# Fitting a helical minibinder to an SGNH hydrolase-type esterase

This site posed a mixed chemical problem: exposed tryptophan, methionine and leucine side chains lay among arginines, aspartates and glycines, many of them on loops. A binder had to cover the greasy patches while accommodating both kinds of charge beside them. The target was an SGNH hydrolase-type esterase domain-containing protein from saccharomyceta.

Target sequence: MFLGNTVVVALSLLQLWGVSAEDKVKIMPLGDSITGNPGCWRALLWKKLQDNNIKNTDFVGTQKAQGCGFDYDGENEGHGGMLAADIASQNLLDVWLKDTKPDIVMMHLGTNDAWSNRRPEDTIQAFDKLVDQMRSSKDTMKILVAQIIPLNPDGCPECGRRVETLNNAVMEWAPTKSNDKSSITVVDCHKDFDVKAMTRDGVHPNDKGDERLANAWYEPLAKAIKG

Starting minibinder, 82 residues: MSEEEREREERFEDFVRELKGRLNMLLQYARQFEKLLNRLEKSGDGEERRELMEGMAEFAEGIVDRLVQIVAFIRRYIRENP

Backbone model:
Amino acid sequence: MFLGNTVVVALSLLQLWGVSAEDKVKIMPLGDSITGNPGCWRALLWKKLQDNNIKNTDFVGTQKAQGCGFDYDGENEGHGGMLAADIASQNLLDVWLKDTKPDIVMMHLGTNDAWSNRRPEDTIQAFDKLVDQMRSSKDTMKILVAQIIPLNPDGCPECGRRVETLNNAVMEWAPTKSNDKSSITVVDCHKDFDVKAMTRDGVHPNDKGDERLANAWYEPLAKAIKG
Amino acid sequence: MSEEEREREERFEDFVRELKGRLNMLLQYARQFEKLLNRLEKSGDGEERRELMEGMAEFAEGIVDRLVQIVAFIRRYIRENP
């Protein structure tokens, strides 16, 4: 009777086949260059989840990144230079969701909308449409929406105030769109983020900014993964 | 002015405002590229030169991306406002 061989093969197959495929929570980091280029805050966030024994995760997206000093789950939906308005109006998220089928979307968008001086109510309308698209993909989608990091690029002294206005609008809009089946959680990525000390150019996080941003996402994301 | 004329004029004003913002983003990338080029001109170290040129290529790629989106934005407006 070959119980030892059968048990080893069965355990190996169960570990590869059942646990990794069916138990993983699929998470889409949706954003722009802050998310995707390479967005080392996502690497730090993944490591923090692993270090706290939250290992049933699968970051998903049509974009891949590596680097950041260690191996990590680098799939994401960060698209440099994109406005939320353009992603919504071109229905790009519908295409990306077909390929990736996430359970959780963590969205950091609006930086380029604010920079382009788009009205915050129009940006919120784009967010509203994106949420509808997320729910068309999965009607129980858990949605995390950032109050985005500060913005202070050269030549735009008003960008910081535009971001604050948008972040206030997100706080007012999210409860009106959230529901029991598909919650919207607002994540404050803006608080205690020093744009001069924590970005390389007034826009993109440096090492300190990546750490701050990963810490802002950790608790809300960990809660969303656990249910 | 009719309600439709007012709405059309508002869409045009919004279009121009957003286009100015997109242009400002492009100009900021170009300024960063120029800053790196000025540093490259003054650099005498081969490794520093390579790093500066890599950064310049990244900002140049960002400029291309901004232009592609500006073209798409203009053409969308034209299609929707004949």

Every binding outcome here was predicted from a modelled interface, so neither structures nor outcomes were measured. Each step made one mutation in the reference, meaning the best design up to that point, beginning with the starting sequence.

## 1. Asp14 to Gln

Changing Asp14 to Gln, in the binder's first helix, left predicted affinity about level. The aspartate had formed a salt bridge with target Arg119, whereas glutamine rested against that arginine and hydrogen-bonded to the backbone of target Asn117. The new contacts probably offset the lost one, and the reference kept Asp14.

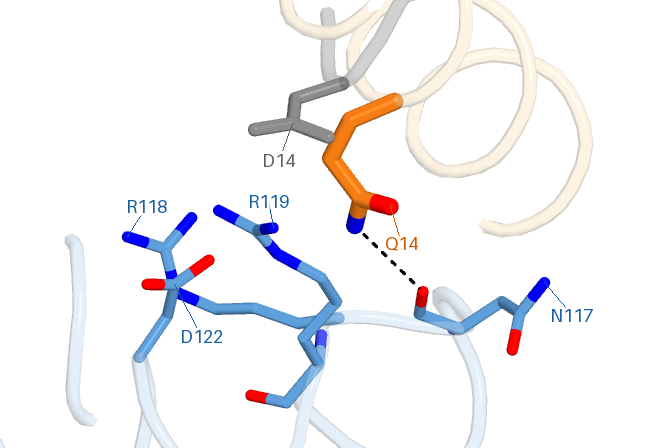
Binder Asp14 (gray) to Gln (orange), with target Asn117, Arg118, Arg119 and Asp122 in blue. Only one of the repeated predictions is pictured each time, with dashes for its possible hydrogen bonds; only those that persist from model to model count as bonds in the text.

## 2. Gln69 to Val

Computed binding went down with Gln69 to Val, in the second helix. Glutamine had lain against target Met82, but the valine variant could not be placed reliably. A nonpolar, beta-branched residue may have suited this helical position less well than a polar amide. Gln69 stayed.

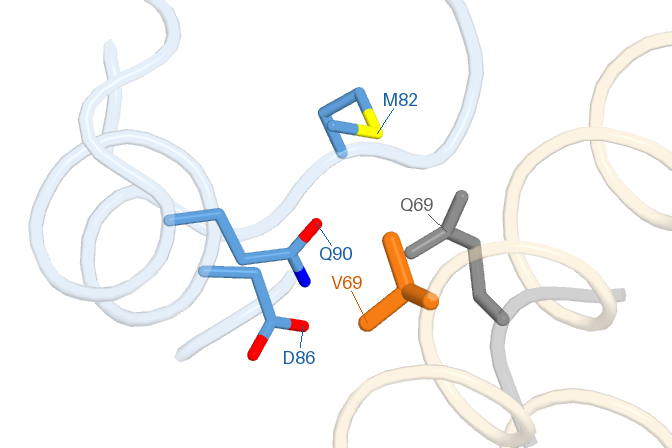
Binder Gln69 to Val, with target Met82, Asp86 and Gln90.

## 3. Gln28 to Ile

With Gln28 to Ile, in the first helix, predicted affinity fell, and the mutation was dropped. Glutamine had leaned on target Trp115. The variant's binding geometry was uncertain, although the result suggested that hydrophobicity alone was not enough beside that ring.

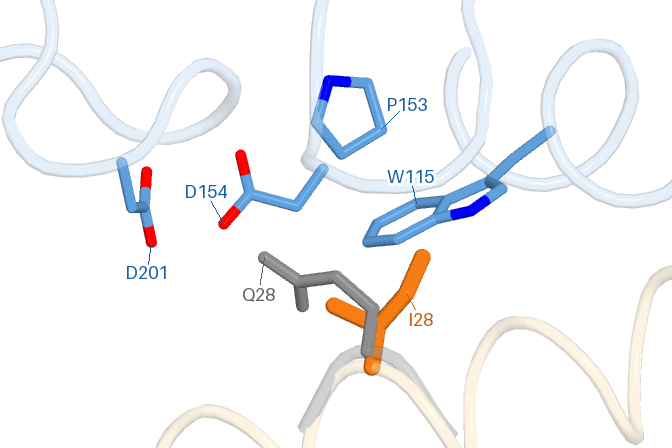
Binder Gln28 to Ile, overlaid on the reference pose, with target Trp115, Pro153, Asp154 and Asp201.

## 4. Arg66 to His

Arg66 to His, in the second helix, made computed binding go up and entered the reference. Histidine kept the arginine's packing against target Gly81 but gave up its hydrogen bond to that backbone. Elsewhere, binder Glu58 gained a salt bridge with target Arg200, binder Phe59 met target Asp201, and binder Gln28 reached target Gly155. The compact ring may have let the helices settle closer to these loops.

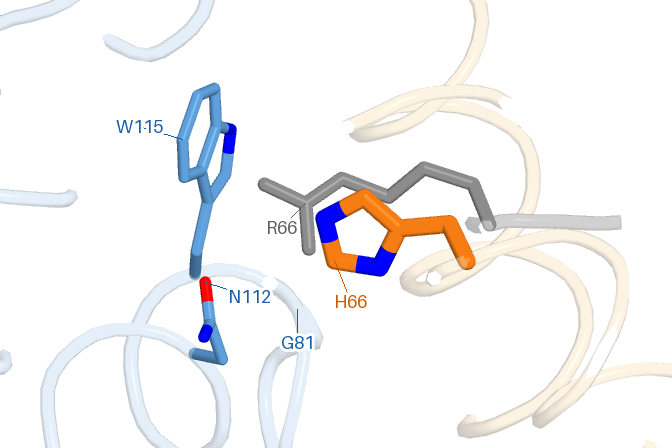
Binder Arg66 to His, with target Gly81, Asn112 and Trp115.

## 5. Glu18 to Leu

On changing Glu18 to Leu, in the first helix, predicted affinity fell sharply. Glutamate had formed a salt bridge with target Arg118, which leucine cannot do. No dependable model of the new complex emerged, but losing that charge pair was a likely cause. Glu18 was retained.

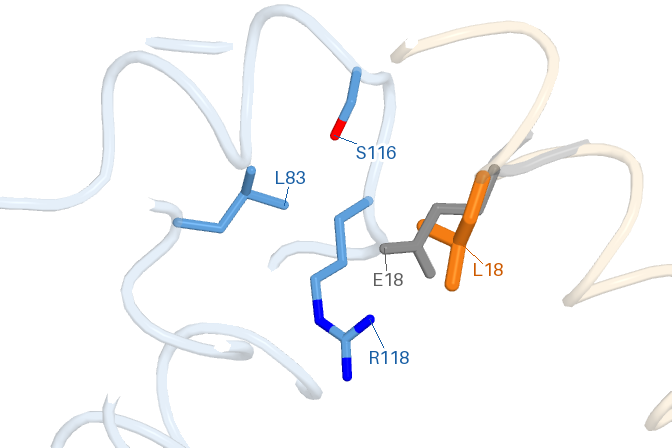
Binder Glu18 to Leu, overlaid on the reference pose, with target Leu83, Ser116 and Arg118.

## 6. Arg17 to Gln

Arg17 to Gln sent computed binding far down and was discarded. This first-helix arginine had hydrogen-bonded to the backbone of target Asn117, despite sitting near the like charge of target Arg119. The variant's contacts were unresolved, but arginine's long reach to that backbone may have been worth more than relief from repulsion.

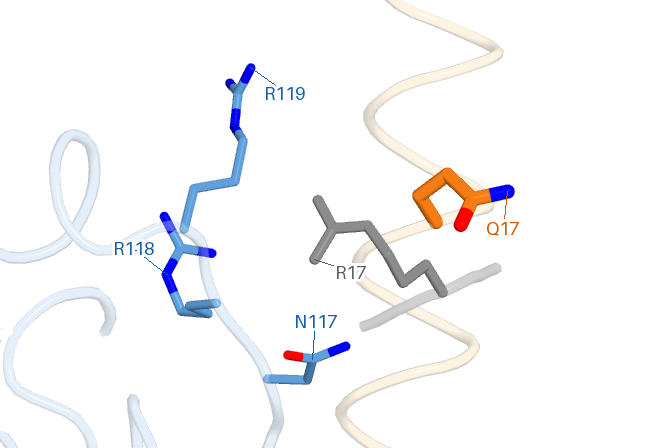
Binder Arg17 to Gln, with target Asn117, Arg118 and Arg119.

## 7. Gln28 to Arg

After Gln28 to Arg, predicted affinity fell steeply, so glutamine remained. In the reference it touched target Trp115 and Gly155, while the arginine variant found no convincing placement. A long, flexible cation may have been costly to bury there, even with target Asp154 nearby.

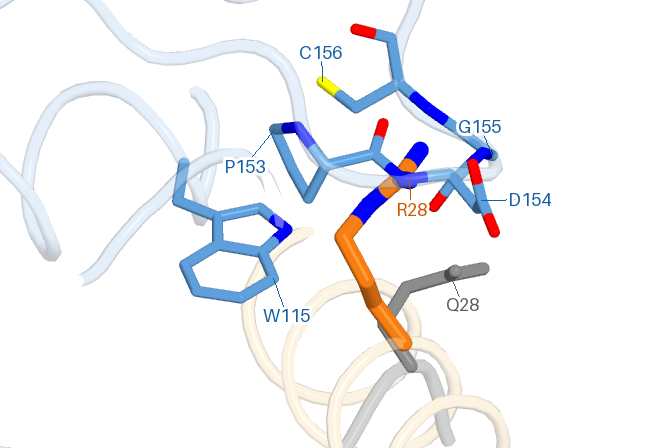
Binder Gln28 to Arg, overlaid on the reference pose, with target Trp115, Pro153, Asp154 and Gly155.

## 8. Glu18 to Trp

Glu18 to Trp brought computed binding down a long way and was not kept. It again removed the carboxylate paired with target Arg118, and where the indole would sit was unclear. A large aromatic surface apparently replaced that charge no better than leucine had.

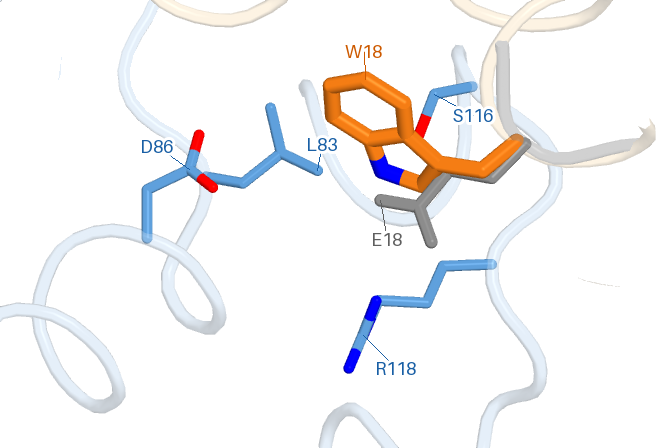
Binder Glu18 to Trp, overlaid on the reference pose, with target Leu83, Asp86, Ser116 and Arg118.

## 9. Met25 to Trp

With Met25 to Trp, in the first helix, predicted affinity fell heavily. Methionine had nestled against target Asn112, Trp115 and Ser116. The variant gave no trustworthy arrangement, but a rigid indole plausibly overfilled a space that a flexible thioether could follow. Met25 stayed.

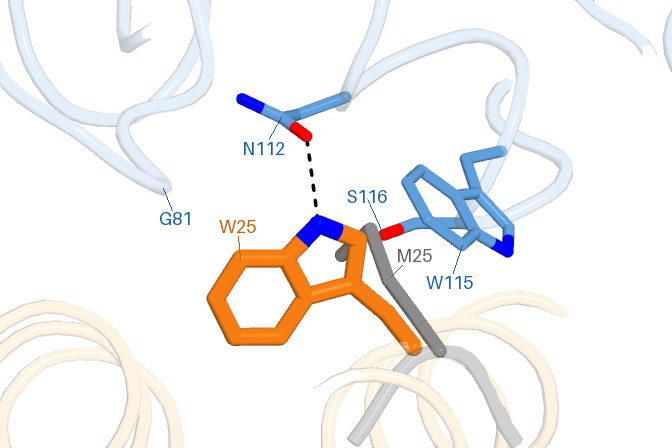
Binder Met25 to Trp, with target Gly81, Asn112, Trp115 and Ser116.

## 10. Arg22 to Asn

Changing Arg22 to Asn made computed binding go down, leaving the reference as it was. This first-helix arginine had both lain against target Leu83 and formed a salt bridge with target Asp86. Short, neutral asparagine probably could not fill that role, though its contacts could not be established.

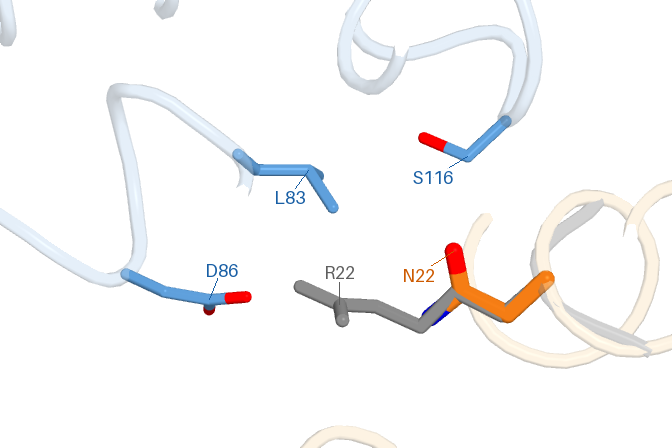
Binder Arg22 to Asn, overlaid on the reference pose, with target Leu83, Asp86 and Ser116.

## 11. Phe59 to Tyr

With Phe59 to Tyr, in the second helix, predicted affinity rose sharply, and Tyr59 joined His66 in the reference. The ring still touched target Asp201, and the added hydroxyl now hydrogen-bonded to it. Binder Tyr29 also gained packing and a hydrogen bond with target His204, and binder Gln32 met target Asp201, while binder Gln28 left target Gly155. Giving the aspartate a polar partner without sacrificing the ring may have seated the binder better along this whole loop.

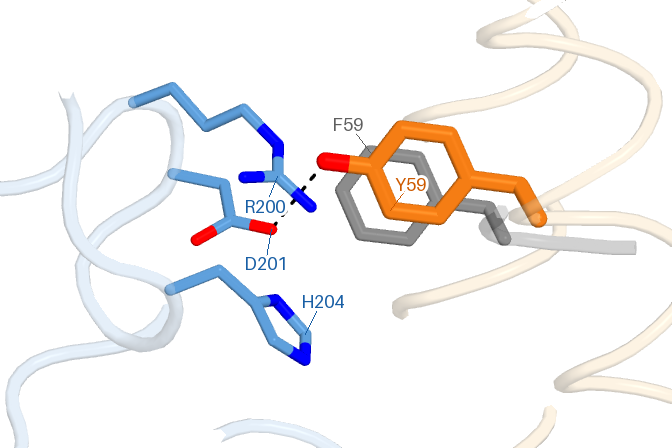
Binder Phe59 to Tyr, with target Arg200, Asp201 and His204.

## 12. Asp14 to Glu

Asp14 to Glu took computed binding down and was set aside. Both acids formed a salt bridge with target Arg119, so the contacts did not explain the loss.

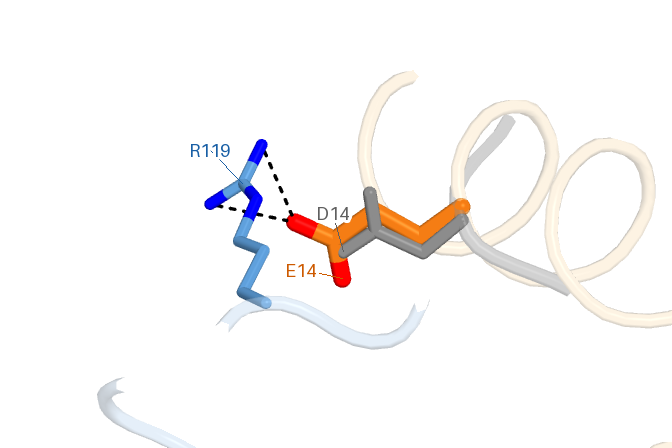
Binder Asp14 to Glu, with target Arg119.

## 13. Gln69 to Asn

Following Gln69 to Asn, predicted affinity held roughly steady. Glutamine had touched target Met82 and, in this reference, hydrogen-bonded to target Gln90. The shorter amide bonded to the backbone of target Gly81 instead, apparently an even trade that valine's side chain could not have made. Gln69 was kept.

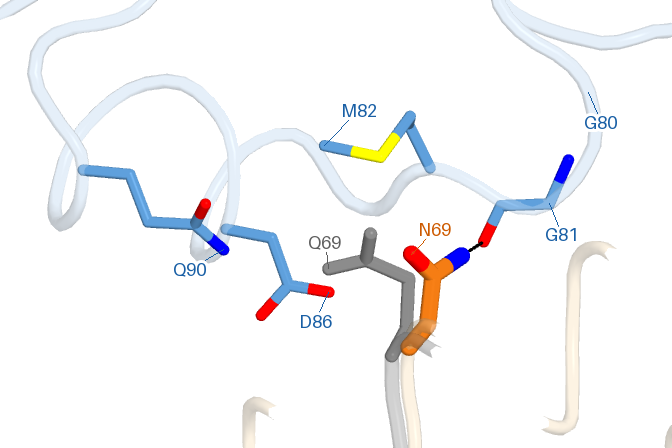
Binder Gln69 to Asn, with target Gly81, Met82 and Gln90.

## 14. Leu52 to Ile

Leu52 to Ile, in the second helix, left computed binding essentially unchanged and was not carried forward. Neither residue made lasting contact with the target, consistent with a conservative swap outside the interface.

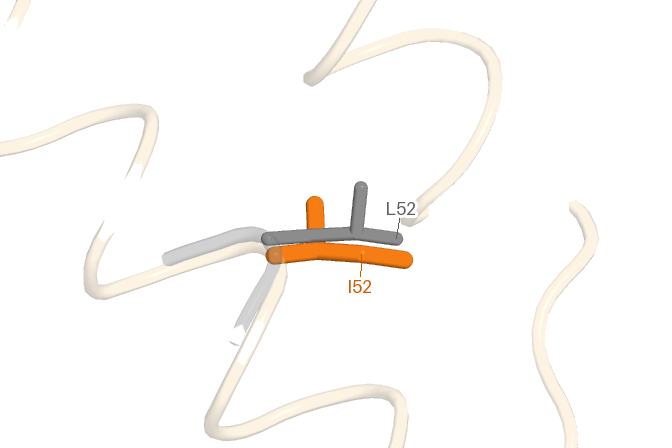
Binder Leu52 to Ile, with no target residue near enough to show.

## 15. Glu18 to Lys

With Glu18 to Lys, predicted affinity fell by a wide margin. The complex was too uncertain to read, but the mutation put a positive charge where glutamate had paired with target Arg118. Together with leucine and tryptophan, this pointed to a need for the acid, which stayed.

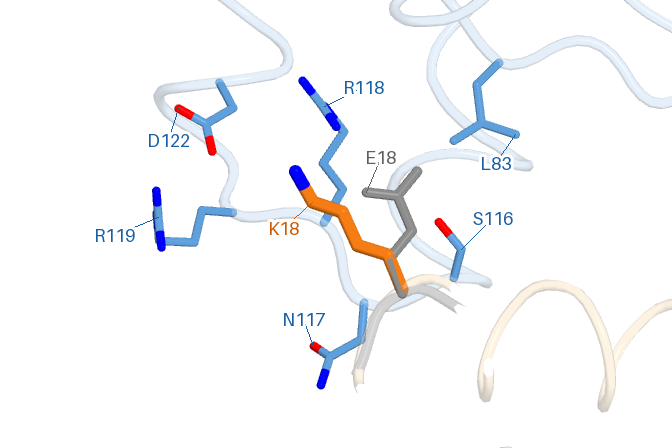
Binder Glu18 to Lys, overlaid on the reference pose, with target Arg118, Arg119 and Asp122.

## 16. Glu10 to Lys

Computed binding hardly moved with Glu10 to Lys, early in the first helix. Glutamate had no persistent target partner, while lysine came near the positive charge of target Arg119. Any repulsion was presumably softened by solvent at the interface edge. The reference kept Glu10.

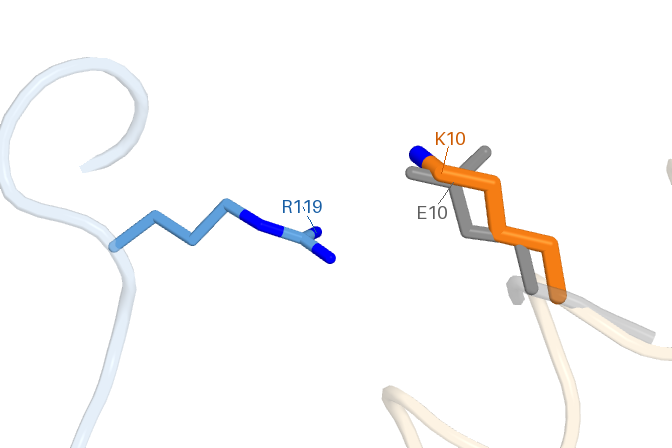
Binder Glu10 to Lys, with target Arg119.

## 17. Gln28 to Trp

On changing Gln28 to Trp, predicted affinity rose, and the variant became the reference. Glutamine had by then rested against target Trp115, Pro153 and Asp154. Tryptophan left Asp154, kept the others and extended to target Asp201, Val203 and His204. Binder Glu18 added packing against target Arg118, while binder Gln32 lost touch with target Asp201.

The broad, flat indole seemed to span these surfaces in a way that isoleucine and arginine could not, although those had been tested in earlier references.

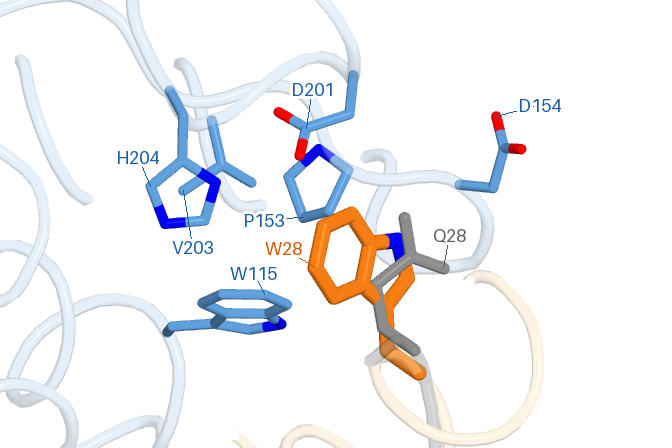
Binder Gln28 to Trp, with target Trp115, Pro153, Asp201, Val203 and His204.

## 18. Arg22 to Glu

Arg22 to Glu made computed binding go down and was not adopted. Arginine's packing with target Leu83 and salt bridge with target Asp86 disappeared. Glutamate paired with target Arg118 but sat close to the negative Asp86. Binder Arg17 and Arg76 also lost their packing against target Asn117 and Ser89, respectively, and binder Gln69 lost its hydrogen bond to target Gln90. The new salt bridge apparently did not cover these costs.

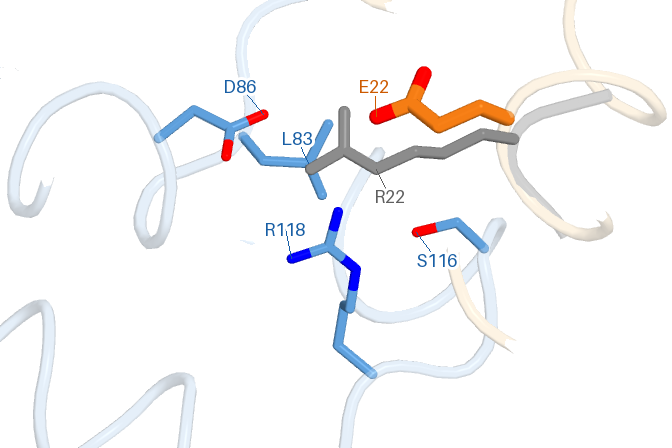
Binder Arg22 to Glu, with target Leu83, Asp86, Ser116 and Arg118.

## What this target wanted from a binder

The best design came from step 17 and combined Arg66 to His, Phe59 to Tyr and Gln28 to Trp. Its interface was modelled with confidence, and its predicted affinity stood far above that of the start.

Final sequence: MSEEEREREERFEDFVRELKGRLNMLLWYARQFEKLLNRLEKSGDGEERRELMEGMAEYAEGIVDHLVQIVAFIRRYIRENP

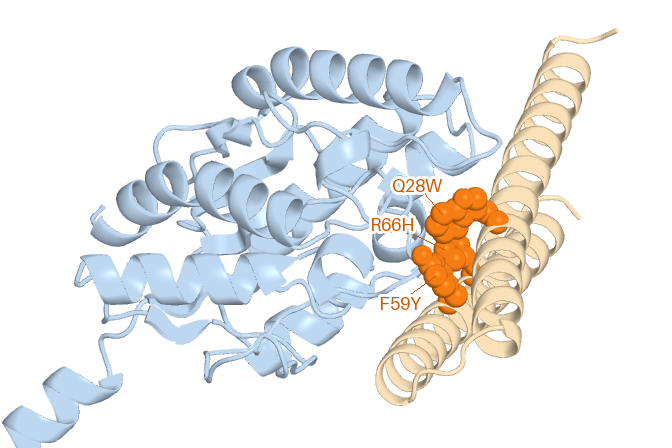
The final complex, with the target pale blue, the binder pale orange and the mutated binder side chains Trp28, Tyr59 and His66 as orange spheres.

The predictions favored a largely aromatic binder patch over target Trp115 and the loop around target Asp201 and His204: flexible Met25, broad Trp28, and hydrogen-bonding Tyr29 and Tyr59. Against target Gly81, they preferred compact His66 to arginine. They also favored an acid at binder position 18 for target Arg118, and arginines at 22 and 17 for target Asp86 and the target's Asn117 backbone.

Binder position 69 accepted either amide, and positions 10 and 52 tolerated the swaps tested. The predictions argued against removing the charges at 17, 18 or 22, and against tryptophan at 25, isoleucine or arginine at 28, and valine at 69. At 14 they tolerated glutamine but disfavored glutamate, even with the salt bridge preserved.